# Reading a nanobody interface on a Paenibacillus phosphopantetheine-binding protein

An aspartate in a loop, just past an acidic stretch of helix, offered an exposed negative charge on the target, a phosphopantetheine-binding protein from Paenibacillus. The starting nanobody met it with a lysine and an arginine, and also reached across the neighboring helices. All structures and outcomes here were computed, and none was measured.

Target sequence: MGNVEQIVLNSYRKVLEDSGRDTNVSLDVVIGRNTGLDSLGLVNLMVEIEEALDITLESVLIEIRQSIMLFELVPLVERALKESMS

Starting nanobody: EVQLQASGGGLVQAGGSLRLSCAASGSIVDFLFMAWYRQSPGKERELVAKSVLGLTKYADSVKGRFTISNDAAKNTVDLQMNSLKPEDTAVYYCNARDILRTRPSLDAENVWGQGTQVTVSS

Numbering runs sequentially along each chain, without an antibody scheme. Each candidate carried substitutions in the binder and was compared with the baseline, the best design up to that point.

## 1. T56Q, I99N and R101Y

Against the target, this candidate was predicted to perform far worse than the baseline. In the binder's CDR3, Arg101 had formed a salt bridge with target Glu48 and a hydrogen bond with Ser11, whereas tyrosine only packed against target Gln6, Ile7 and Asn10. Asn99 gave up isoleucine's contact with target Ile7 and Ala52, while position 56 still just grazed target Met85. Lost charge pairing and nonpolar packing may both have contributed.

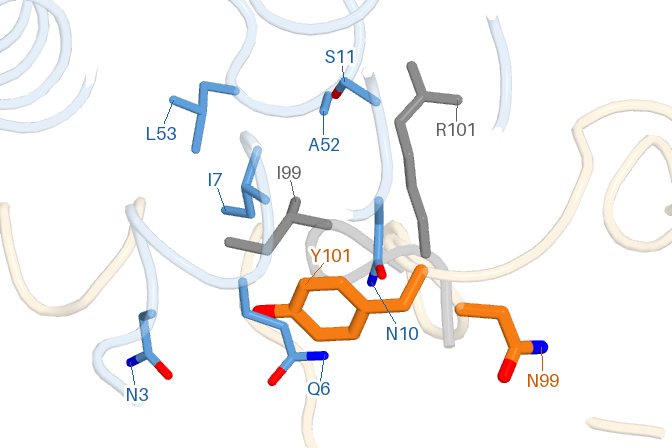
R101Y and I99N near target Ile7, Asn10 and Ala52, with old side chains gray, new ones orange and target residues blue. Throughout, dashed lines are the polar contacts of just the one model drawn; the discussion ignores those that don't recur across predictions.

## 2. I99L

In the presence of I99L, predicted binding appeared unaffected. Leucine kept the contact with target Ile7 but lost Ala52, and binder Arg97 lost its salt bridge to target Asp54. A similar nonpolar side chain seemed adequate here, but the baseline stayed.

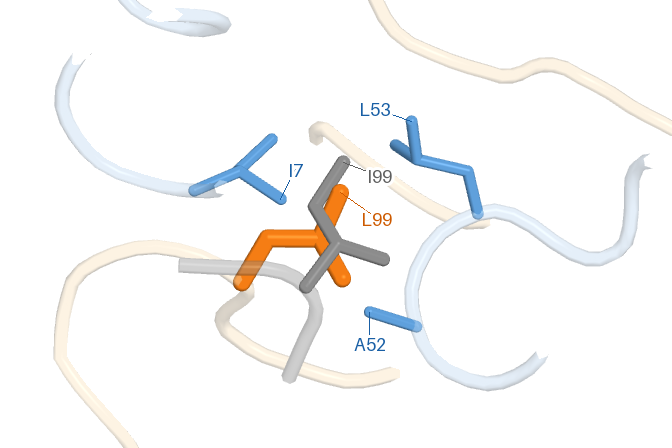
I99L beside target Ile7, Ala52 and Leu53.

## 3. K50R, L53I and L55H

When these CDR2 substitutions were introduced, modelled binding was greatly weakened. Arg50 kept lysine's salt bridge to target Asp54 but not its hydrogen bond to that residue's backbone. Ile53 preserved the packing on target Asn3 and Leu81, while the more polar His55 lost target Lys82. These modest contact changes did not fully explain so large a decline.

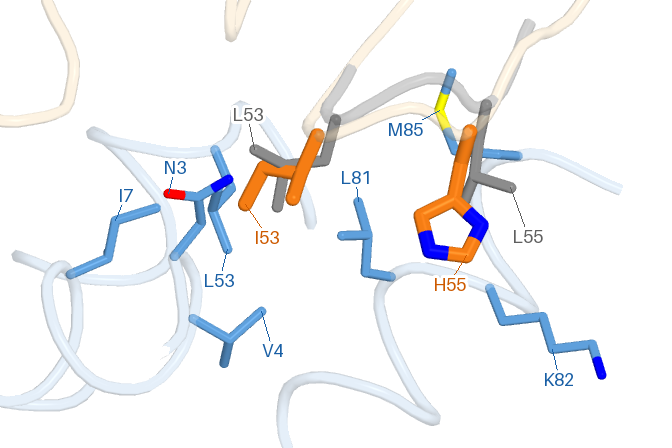
L53I and L55H near target Asn3, Leu81, Lys82 and Met85.

## 4. K50N

The K50N form was predicted to perform worse than the baseline. Short, neutral asparagine lost the salt bridge and hydrogen bond to target Asp54 and only brushed Met85. This lone substitution suggested that lysine's charge and reach mattered.

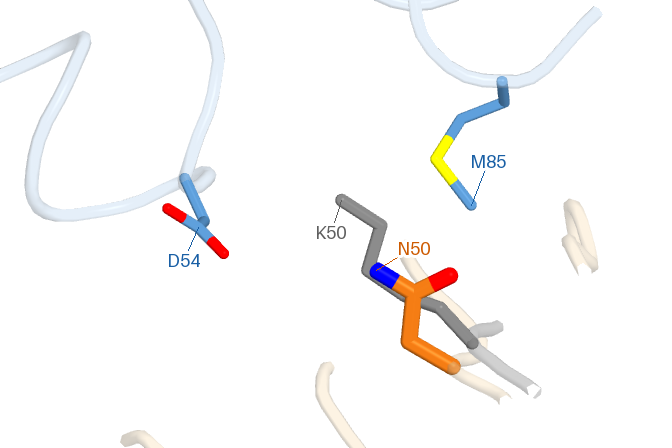
K50N with target Asp54 and Met85.

## 5. L32Q, L55V and R101T

With these substitutions, computed binding appeared diminished. Gln32 in CDR1 lost a faint contact with target Asn3, and the shorter Val55 no longer reached target Lys82. Thr101 made no lasting contact, giving up arginine's salt bridge to target Glu48. That loss was a plausible cause, though it was not tested alone.

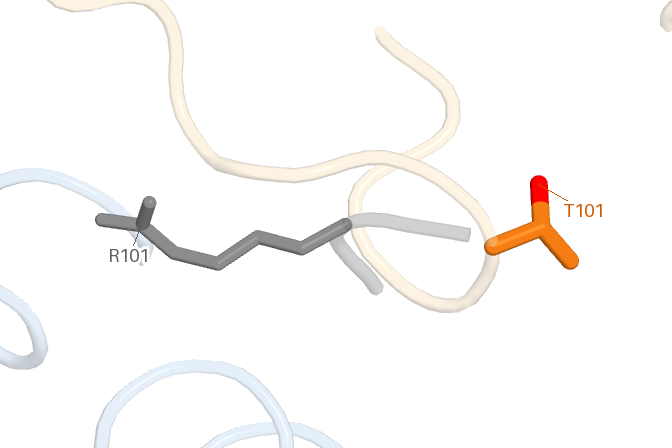
R101T, with the old binder laid onto the new pose and no target residue near enough to draw.

## 6. F33L, K50F and I99M

Introducing this set greatly weakened predicted binding. No reliable bound arrangement emerged, so the new contacts were unknown. Binder Phe33 and Lys50 had both engaged target Asp54, and Ile99 had rested on target Ile7 and Ala52. Phenylalanine at 50 could not supply a salt bridge, which may have been part of the cost.

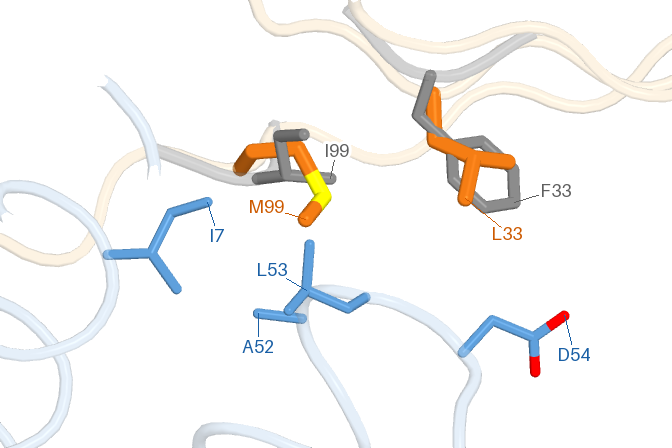
I99M and F33L, laid onto the earlier design's pose, near target Ile7, Ala52 and Asp54.

## 7. L53T, K57H and S105N

This candidate performed far worse than the baseline in the prediction. Binder Leu53 had packed on target Asn3 and Leu81, which the smaller, polar threonine merely skimmed. His57 stayed on target Met85 but lost lysine's hydrogen bond to the Ser84 backbone. Asn105, like serine, hardly met target Lys14 and Glu17, so the CDR2 changes seemed the likelier causes.

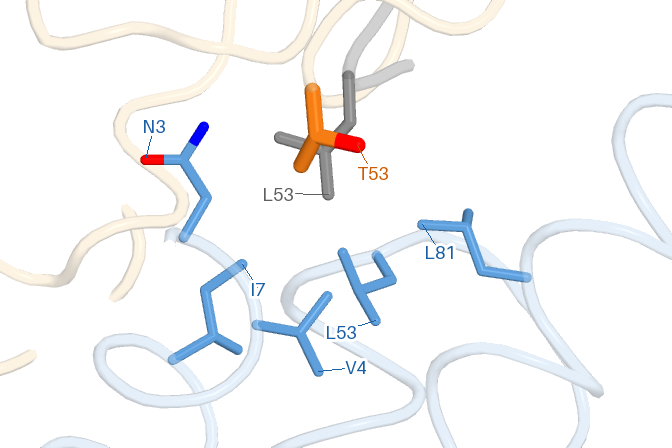
L53T among target Asn3, Ile7 and Leu81.

## 8. K50L, L100V and D107N

With these substitutions, predicted binding appeared greatly diminished, and the binder could not be placed with confidence. They removed the charges that had paired binder Lys50 with target Asp54 and binder Asp107 with target Lys14. They also shortened Leu100, which had lain against target Asn3 and Ile7. The individual effects could not be separated.

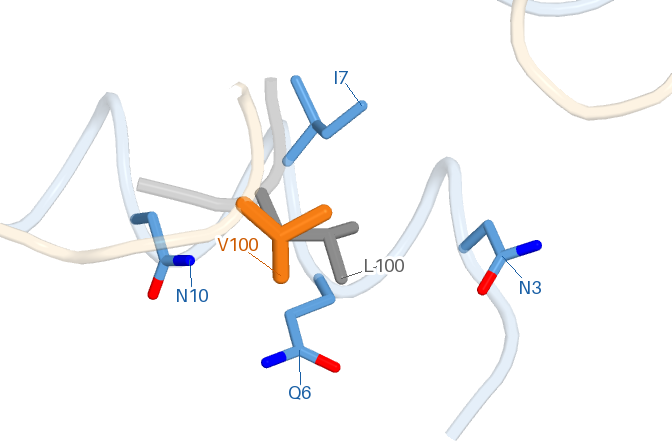
L100V near target Asn3, Ile7 and Asn10.

## 9. R97K

When R97K was introduced, modelled binding was left essentially unchanged. Lysine kept arginine's hydrogen bond to the backbone of target Glu51 but lost its packing and salt bridge with Asp54. This bridge appeared dispensable, perhaps because binder Lys50 still paired with the aspartate. The starting design remained the baseline.

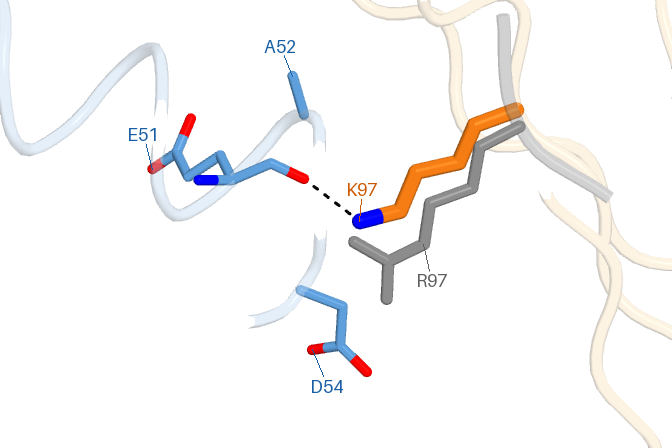
R97K beside target Glu51, Ala52 and Asp54.

## 10. L32Y, P104R and L106Y

Against the target, this candidate was predicted to perform better than the baseline. The binder shifted its position. Leu32 had scarcely reached target Asn3, whereas Tyr32 packed on target Ile7, Ala52 and Leu53 and hydrogen-bonded to the Ala52 backbone.

Leu106 had covered target Arg13 and Lys14. Tyr106 extended that coverage to target Asn10, Glu17 and Thr23, hydrogen-bonding to Thr23 and making backbone hydrogen bonds with Asn10 and Glu17. Arg104 only grazed target Glu17, where proline had made no lasting contact. Tyrosine's broad ring and polar tip plausibly suited both patches, although no single substitution could be credited. The candidate became the baseline.

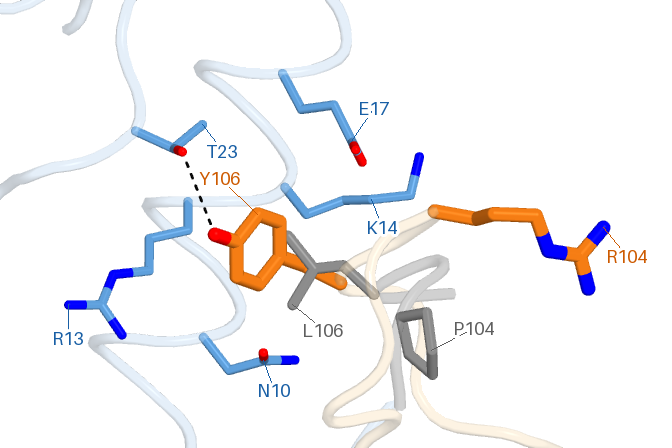
L106Y and P104R along target Arg13, Lys14, Glu17 and Thr23.

## 11. D107G

In the presence of D107G, predicted binding appeared enhanced. Glycine gave up the salt bridge to target Lys14 and made a backbone hydrogen bond with target Asn10, which binder Tyr106 released. Binder Ala108 gained packing on target Ala52. Removing the side chain may have let CDR3 settle more favorably, outweighing the lost charge pair. D107G was carried forward.

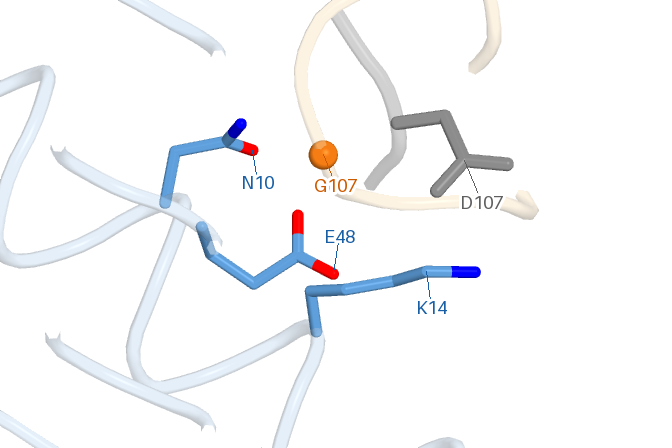
D107G near target Asn10, Lys14 and Glu48.

## 12. V52M

When V52M was introduced, computed binding was greatly weakened. Methionine kept valine's packing on target Leu81 and Met85 and added target Leu53. However, binder Tyr32 lost target Leu53, and the binder's own Leu53 lost target Gly2 and Val4. The longer side chain probably displaced its neighbors.

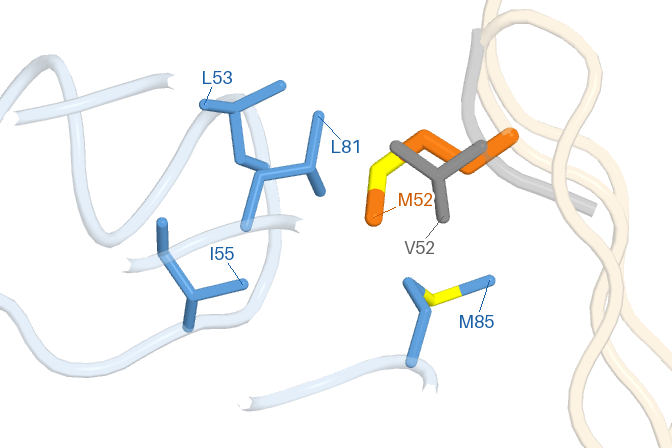
V52M among target Leu53, Leu81 and Met85.

## 13. V29S, R97K and S105R

This form was predicted to perform better than the baseline. Position 29 had no lasting target contact before or after. Lys97 kept the hydrogen bond to the target Glu51 backbone and moved its packing from Asp54 to Ala52. Arg105 made a backbone hydrogen bond with target Glu17, which serine had only brushed. R97K alone had been neutral on the earlier baseline, so the gain may have come from its companions or the new context. All three were carried forward.

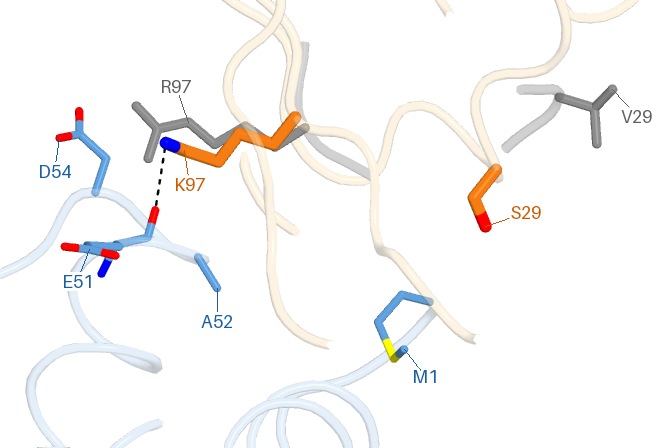
R97K and V29S with target Met1, Glu51, Ala52 and Asp54.

## 14. K50R, R103N and G107L

With these substitutions, modelled binding appeared greatly diminished. Arg50 kept the salt bridge to target Asp54 and even added hydrogen bonds to the backbone of target Leu53 and Asp54. Asn103 lost a faint contact with target Glu17, and Leu107 lost glycine's hydrogen bond with target Asn10. Bulk at 107 may have disturbed CDR3, but K50R, also present in candidate 3, could not be ruled out.

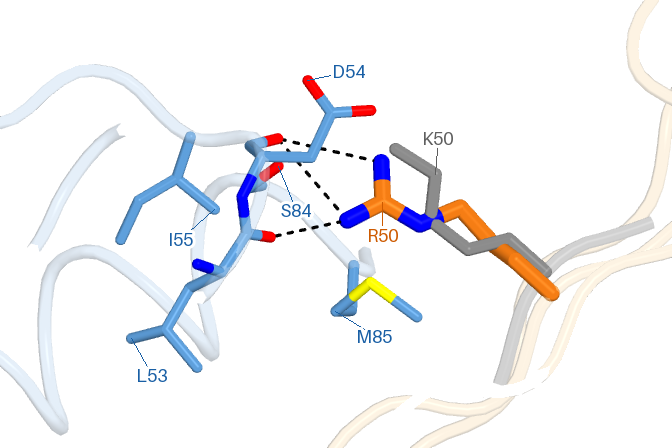
K50R near target Leu53, Asp54 and Met85.

## 15. Y106S

Introducing Y106S weakened predicted binding. Serine retained none of tyrosine's contacts with target Arg13, Lys14, Glu17 and Thr23. The binder shifted, and its Gly107 and Ala108 lost their hold on target Asn10 and Ala52. A hydroxyl on a small side chain was apparently insufficient to anchor the loop.

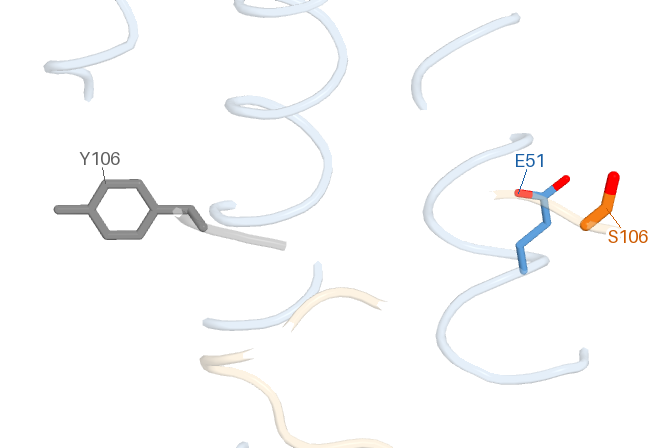
Y106S, with the old binder laid onto the new pose and target Glu51 drawn.

## 16. D30H, V52P and L53F

This candidate was predicted to perform far worse than the baseline, and no dependable complex emerged. Binder Asp30 had hydrogen-bonded to the backbone of target Met1, while binder Val52 and Leu53 had packed against target Leu53 and Leu81. Proline's rigidity or phenylalanine's bulk could have disrupted that fit, but neither was tested alone.

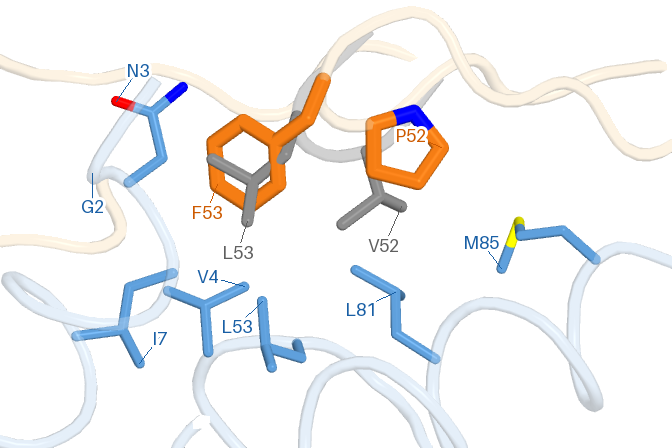
L53F and V52P near target Val4, Leu53, Leu81 and Met85.

## What the predictions favored

Candidate 13 was the best overall, with a confidently modelled interface and predicted binding far better than the start. It carried V29S, L32Y, R97K, P104R, S105R, L106Y and D107G.

Final nanobody: EVQLQASGGGLVQAGGSLRLSCAASGSISDFYFMAWYRQSPGKERELVAKSVLGLTKYADSVKGRFTISNDAAKNTVDLQMNSLKPEDTAVYYCNAKDILRTRRRYGAENVWGQGTQVTVSS

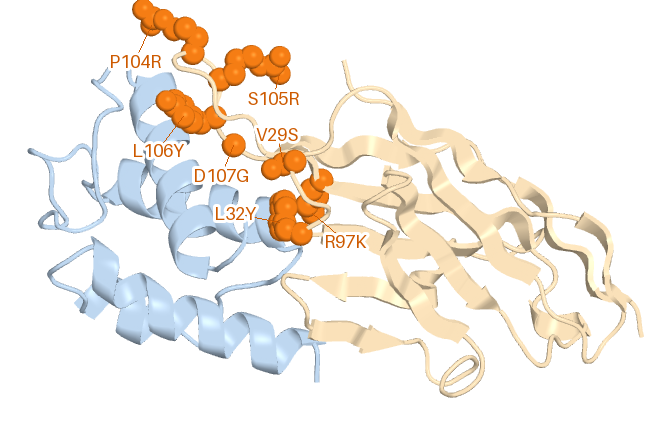
The final complex, with the target pale blue, the binder pale orange and side chains differing from the start as orange spheres.

The predictions favored a long, positive side chain, lysine, at binder position 50 to meet target Asp54. Beside it, nonpolar binder Val52, Leu53 and Leu55 covered the patch around target Leu81 and Met85, while binder Lys57 bonded to the backbone of target Ser84. Binder Tyr32 and Lys97 reached the backbone of target Ala52 and Glu51. Across the site, the favored arrangement was a broad tyrosine at binder position 106, lying over target Arg13, Lys14, Glu17 and Thr23, followed by glycine at 107 near target Asn10.

The clearest things to avoid, each tested alone, were a short neutral residue at binder position 50, a longer side chain at 52 and a small one at 106. Salt bridges varied in predicted value: replacing binder Lys50 was costly, whereas the bridges from Arg97 and Asp107 could be given up.